Researcher: The target is a CdiI immunity protein domain-containing protein from Chlamydiota: MDIDREQILISVLETIEGISDKEYQKRVWIRGVGPECDDFDETVCNFFGDGNPLIENYKDFGITESQYHLLVKFRDEFNDFCRGPALEYYLPQLFIDTPEWGKIMEMAKEVLKAFNFHKE

The starting nanobody, numbered sequentially, is: QLQLVESGGGLVQPGGSLRLSCEASGFDFFGTVMGWYRQAPGKQRELVAYISVFGITEYADSVKGRFTISRDNAKNTVYLQMNSLRPEDTAIYYCAKLRMRNGEVTPEYWGKGTPVTVSS

Modeller: Every structure and binding effect here is a computer prediction, not a measurement.

Researcher: The first nanobody mutant has isoleucine in place of Leu98, which grazes target Cys45, and alanine in place of Gly103, whose backbone hydrogen-bonds to target Glu42. What happens?

Modeller: It ranks worse, so the starting design remains the template for further changes. Ala103 keeps the bond and Ile98 has no steady contact, which hardly explains the loss.

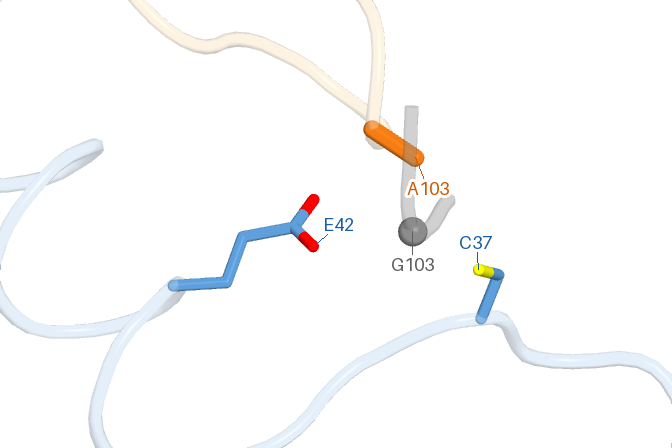
Alanine (orange) in place of Gly103 (gray), with target Cys37 and Glu42 (blue). Each close-up shows one of several predicted models, with close polar atoms joined by dashes; the discussion ignores those that don't recur across predictions.

Researcher: What about lysine in place of Gly55, which brushes target Asp41, and histidine in place of Arg101, which salt-bridges target Asp50?

Modeller: Predicted affinity falls. Lys55 finds no steady partner, and binder Arg99 loses its hydrogen bond to target Asn46. The bridge at 101 goes too, probably because histidine is shorter and mostly neutral.

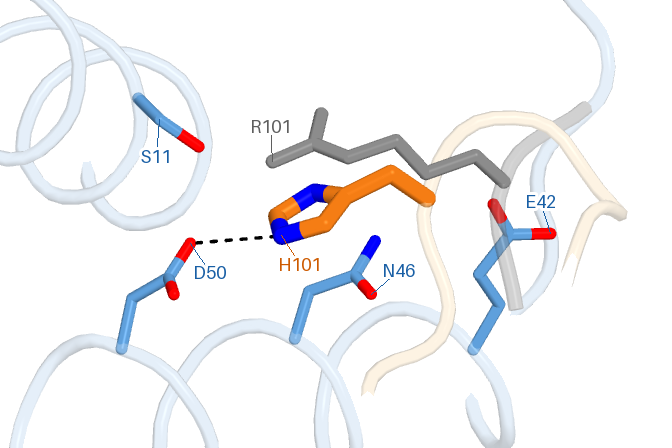
Histidine in place of Arg101, with target Glu42, Asn46 and Asp50.

Researcher: And serine in place of Asp28, which pairs with target Arg83, plus isoleucine in place of Arg99, which holds target Asn46 and Asp50?

Modeller: That ranks far worse. No reliable binding arrangement emerges, so removing both salt bridges is only a plausible cause.

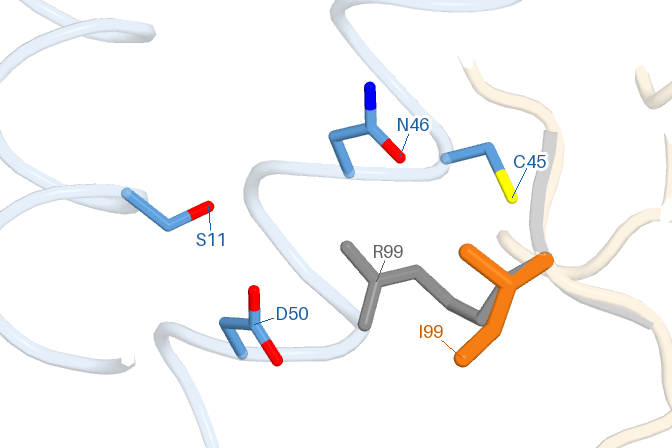
Isoleucine in place of Arg99, overlaid on the template's pose, with target Asn46 and Asp50.

Researcher: In CDR2, Ser52 and Phe54 hydrogen-bond to target Asp41, and the ring lies against target Phe40, Val44 and Leu87. What of asparagine in place of Ser52 and valine in place of Phe54?

Modeller: Predicted affinity falls sharply, and the nanobody's placement is uncertain. Valine may be too small for that hydrophobic patch, though asparagine could share the blame.

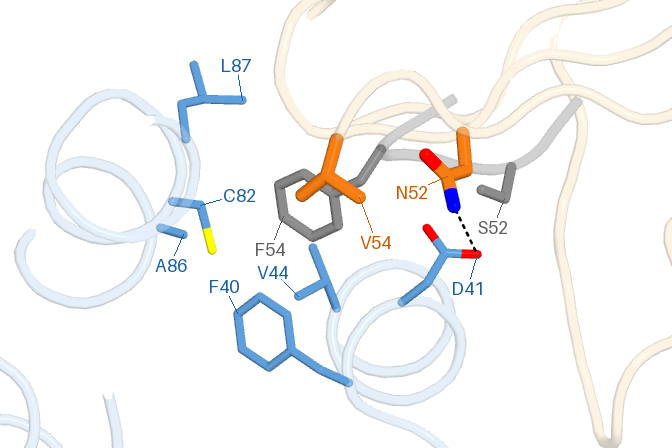
Valine in place of Phe54 and asparagine in place of Ser52, with target Phe40, Asp41 and Leu87.

Researcher: Next is histidine in place of Gly31, which skims target Cys45, and arginine in place of Met100, which contacts target Glu42 and, through its backbone, Asn46.

Modeller: This mutant ranks far better and becomes the template. His31 nestles against target Val44, Phe48, Asn79 and Cys82, hydrogen-bonding to Asn79. Arg100 keeps the backbone bond and bridges target Asp39 and Asp41. Filling empty space and matching an acidic patch could both help. Binder Asp28 also gains a hydrogen bond to target Asn52.

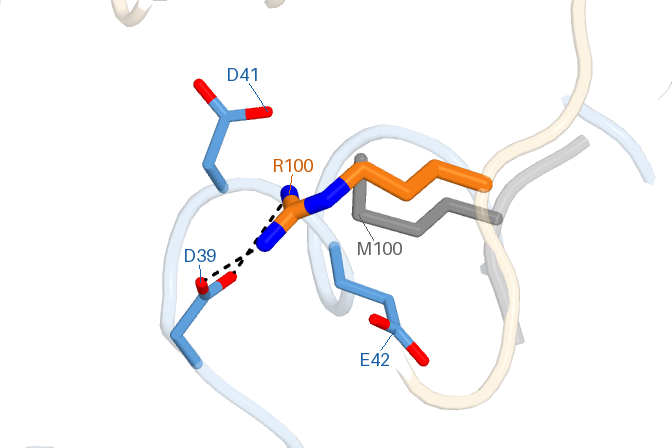
Arginine in place of Met100, with target Asp39, Asp41 and Glu42.

Researcher: How about tyrosine in place of Phe30, which rests on target Cys82, Arg83 and Leu87, and glutamine in place of Asn102, backbone-bonded to target Glu42?

Modeller: It ranks worse. Gln102 preserves the bond, but Tyr30 retains only Arg83, and binder His31 and Phe54 lose Cys82. The added hydroxyl may unsettle this aromatic cluster.

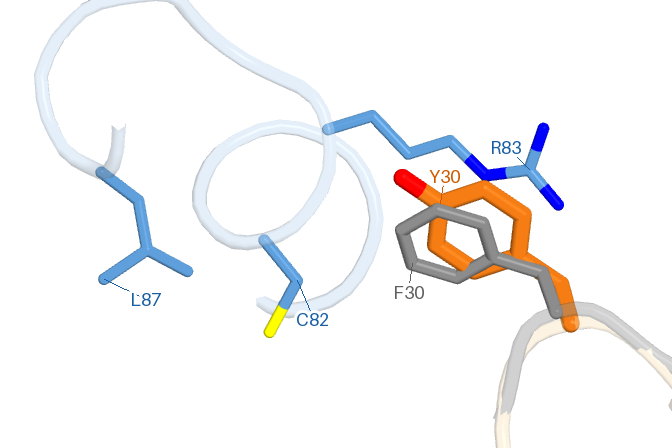
Tyrosine in place of Phe30, with target Cys82, Arg83 and Leu87.

Researcher: Take valine in place of His31, the partner of target Asn79, and lysine in place of Asn102, beside target Glu42.

Modeller: The ranking is about level, and the template stays. Val31 still covers target Val44 and Phe48 but loses Asn79 and Cys82. Lys102 keeps the backbone bond and adds packing against target Cys37. Either that compensates, or the lost contacts matter little.

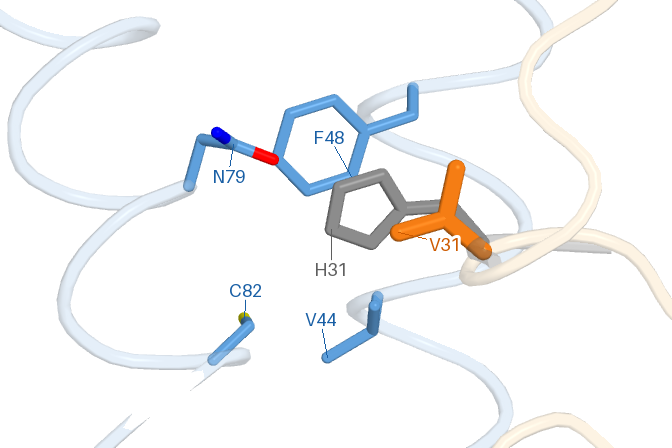
Valine in place of His31, with target Val44, Phe48, Asn79 and Cys82.

Researcher: What about arginine in place of Phe30 and aspartate in place of Phe54? Both rings touch target Cys82 and Leu87.

Modeller: Predicted affinity falls steeply, with no dependable pose to inspect. Charged groups are probably poor substitutes for both rings on this largely nonpolar surface.

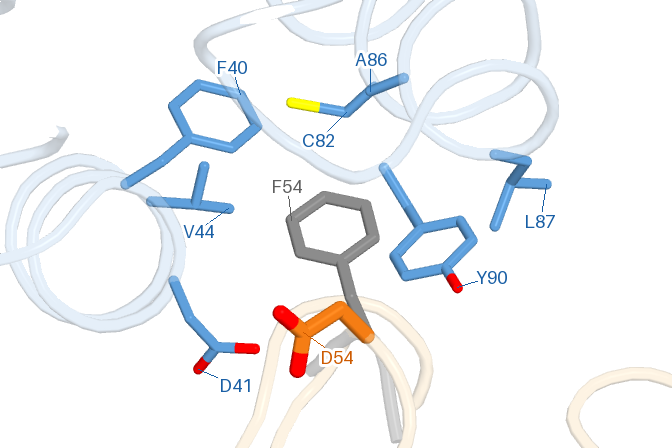
Aspartate in place of Phe54, overlaid on the template's pose, with target Phe40, Asp41 and Leu87.

Researcher: And asparagine in place of both Arg99 and Arg101, the CDR3 pair bridging target Asp50?

Modeller: The mutant ranks far worse. Asn99 makes no lasting contact, and Asn101 only grazes target Glu42. Asparagine presumably lacks the reach and charge that Asp50 calls for.

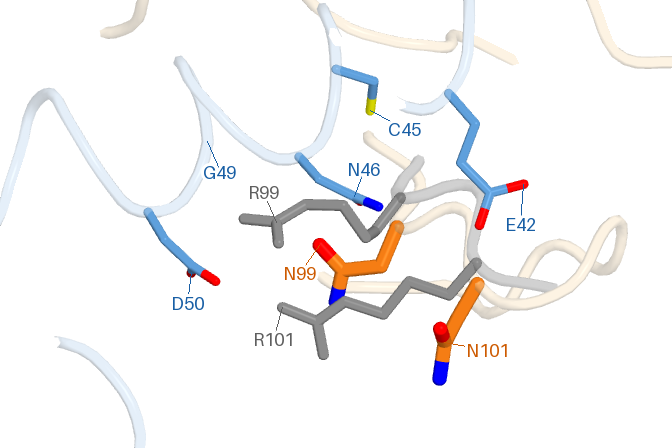
Asparagine in place of Arg99 and Arg101, with target Asn46, Gly49 and Asp50.

Researcher: Now methionine in place of Val33, which sits against target Cys45, and arginine in place of Ile56, which brushes target Asp41?

Modeller: Predicted affinity rises, and both replacements enter the template. Met33 keeps the Cys45 contact, while Arg56 only skims target Asp41, Tyr90 and Leu91. Binder Arg100 shifts a bridge from target Asp41 to Glu42. Extra positive charge near these acids may help, but the contacts give no clear explanation.

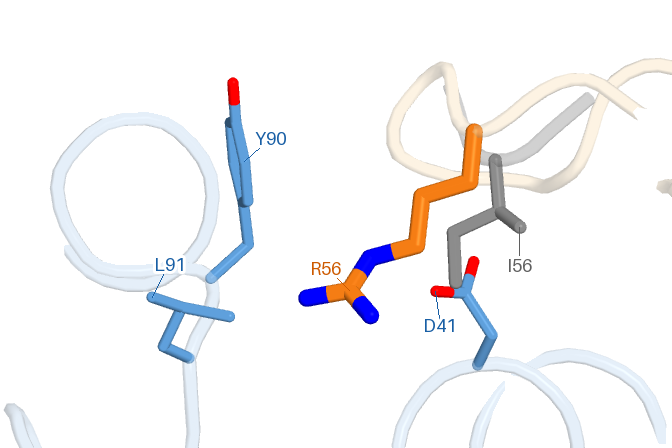
Arginine in place of Ile56, with target Asp41, Tyr90 and Leu91.

Researcher: Then threonine in place of that loosely engaged Arg56, with aspartate in place of Asn102, bonded to target Glu42?

Modeller: Predicted affinity hardly moves, so the template stands. Thr56 brushes target Asp41, and Asp102 keeps the bond despite the like charge of Glu42. A backbone contact probably depends little on the side chain.

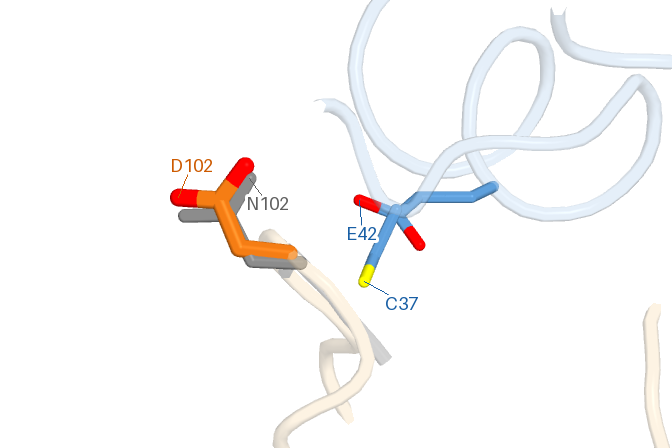
Aspartate in place of Asn102, with target Cys37 and Glu42.

Researcher: Consider isoleucine in place of Phe30, on target Cys82, Arg83 and Leu87, and lysine in place of Arg100, which bridges target Asp39 and Glu42.

Modeller: That ranks worse. Ile30 scarcely reaches Arg83, and Lys100 bridges only Asp39. The ring's breadth and arginine's forked tip may both matter, beyond simple hydrophobicity and charge.

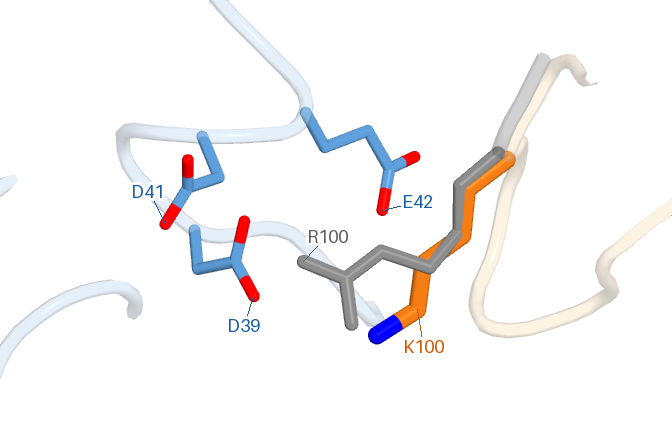
Lysine in place of Arg100, with target Asp39, Asp41 and Glu42.

Researcher: What about glutamate in place of Ser52, which hydrogen-bonds to target Asp41, and valine in place of Pro107, which has no steady target contact?

Modeller: It ranks better and becomes the template. Glu52 lies against the like-charged Asp41, and both position 52 and binder Val53 lose their hydrogen bonds to it, so these contacts don't explain the gain. Binder Arg56 now bridges target Asp39 and Asp41, which might contribute, as might a change in CDR3 flexibility.

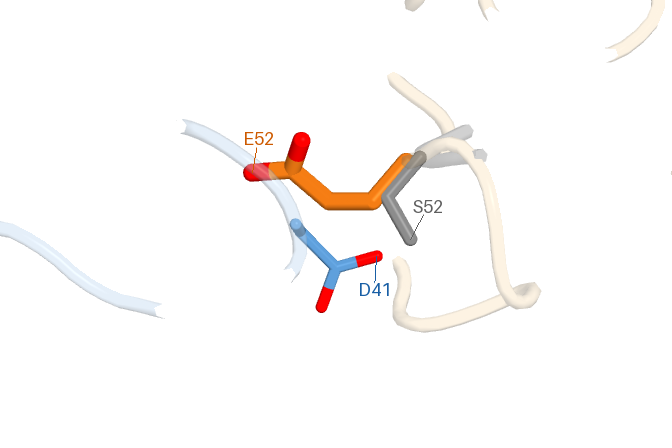
Glutamate in place of Ser52, with target Asp41.

Researcher: Next, tyrosine in place of Arg99, which engages target Asn46, Gly49 and Asp50, and aspartate in place of Asn102, by target Glu42?

Modeller: There is a large fall in predicted affinity. Tyr99 merely grazes Asn46, and binder Arg101 also loses Asp50. Asp102 keeps its backbone bond and is tolerated in an earlier mutant, making tyrosine the likelier cause.

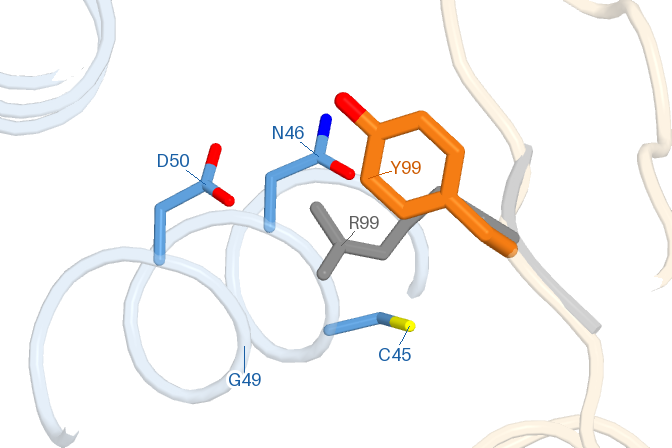
Tyrosine in place of Arg99, with target Asn46, Gly49 and Asp50.

Researcher: And tyrosine in place of Arg56, paired with target Asp39 and Asp41, plus serine in place of Arg101, paired with target Asp50?

Modeller: This one ranks worse. Tyr56 has no stable contact, and Ser101 just brushes target Glu42 and Asn46. Losing charge pairing at either acidic site could account for it.

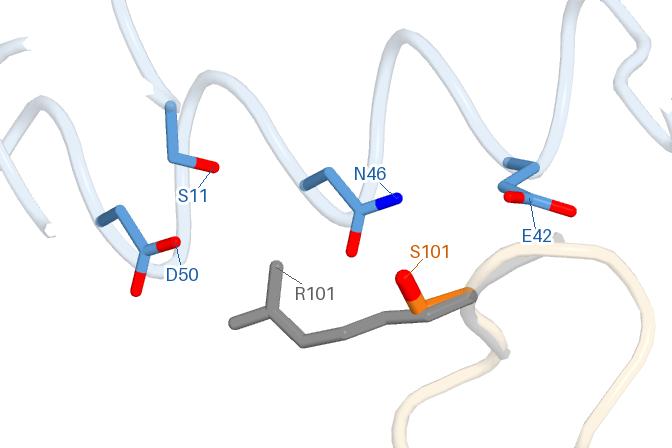
Serine in place of Arg101, with target Glu42, Asn46 and Asp50.

Researcher: What of tryptophan in place of His31, against target Phe48 and Asn79, and arginine in place of Phe54, on the patch around target Val44 and Leu87?

Modeller: Predicted affinity falls, although Trp31 keeps the Asn79 hydrogen bond and Arg54 bridges target Asp41 and bonds to the backbone of target Ala86 and Tyr90. Position 54 no longer covers target Val44 or Cys82, so the polar gains may not repay the lost packing. Tryptophan's bulk could also cost something.

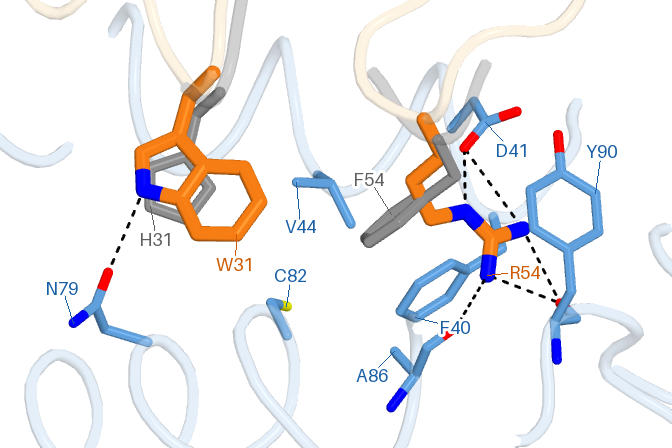
Arginine in place of Phe54 and tryptophan in place of His31, with target Asp41, Val44 and Asn79.

Researcher: How about tyrosine in place of Arg99 and lysine in place of Arg101, both partners of target Asp50?

Modeller: The pair ranks far worse. Both touch the target only lightly, around Asn46, and neither bridges Asp50. A positive charge at 101 apparently cannot hold that site without Arg99.

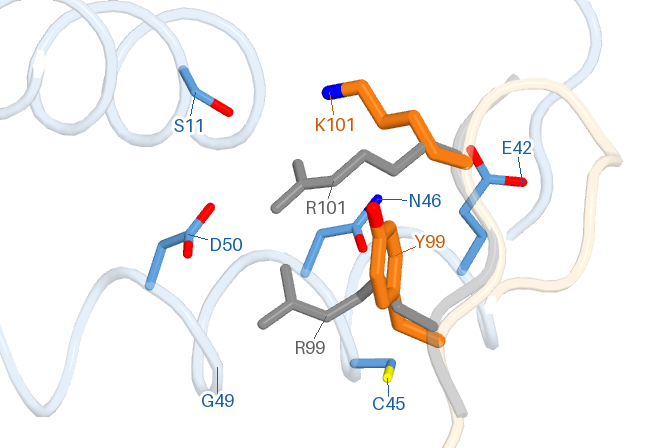
Tyrosine in place of Arg99 and lysine in place of Arg101, with target Asn46 and Asp50.

Researcher: And tyrosine in place of both Arg56 and Arg100, which between them bridge target Asp39, Asp41 and Glu42?

Modeller: Predicted affinity falls a long way. Tyr56 finds no steady partner, and Tyr100 only leans on Glu42, losing the backbone bond to target Asn46. Binder Glu52 now sits near Asp39 too, so repulsion probably compounds the missing bridges.

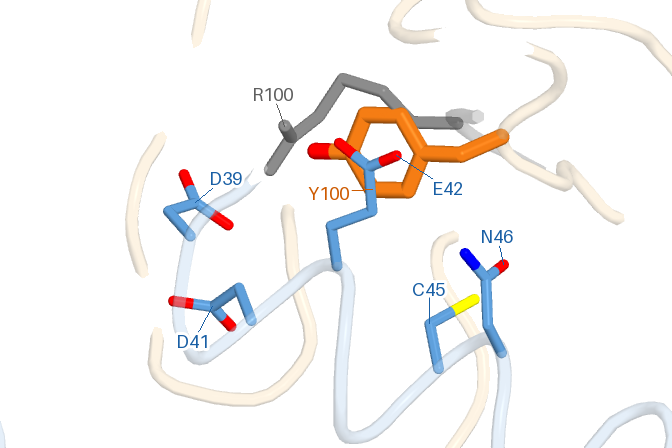
Tyrosine in place of Arg100, with target Asp39, Asp41 and Glu42.

Researcher: Which design is best overall?

Modeller: The template carrying His31, Met33, Glu52, Arg56, Arg100 and Val107 ranks far better than the start, with a confidently predicted interface: QLQLVESGGGLVQPGGSLRLSCEASGFDFFHTMMGWYRQAPGKQRELVAYIEVFGRTEYADSVKGRFTISRDNAKNTVYLQMNSLRPEDTAIYYCAKLRRRNGEVTVEYWGKGTPVTVSS

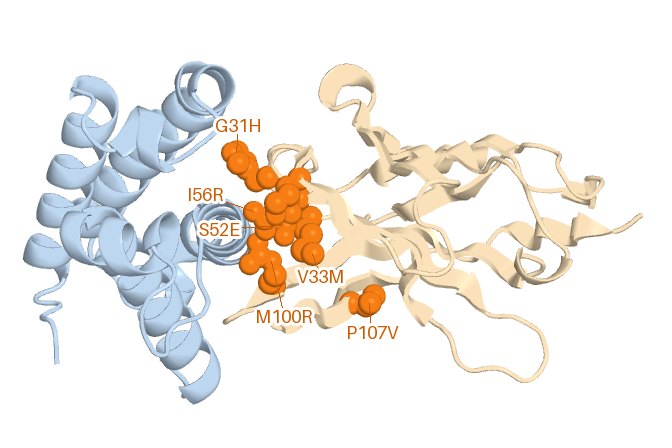
The final complex, with the target pale blue, the binder pale orange and side chains that differ from the start as orange spheres.

Researcher: What does this target want from a binder?

Modeller: The predictions favor arginines facing its acids: binder positions 99 and 101 at target Asp50, and 100 at target Asp39 and Glu42. Binder Arg56 adds bridges, though threonine is tolerated there before Glu52 arrives. They also favor phenylalanines at binder positions 30 and 54, around target Cys82 and Leu87, and a side chain at 31, such as histidine, that covers target Val44 and Phe48. Binder position 102 bonds through its backbone and seems permissive.

They disfavor stripping the CDR3 arginines, or making those phenylalanines smaller or more polar. Since the replacements come in pairs, each residue's share remains an inference.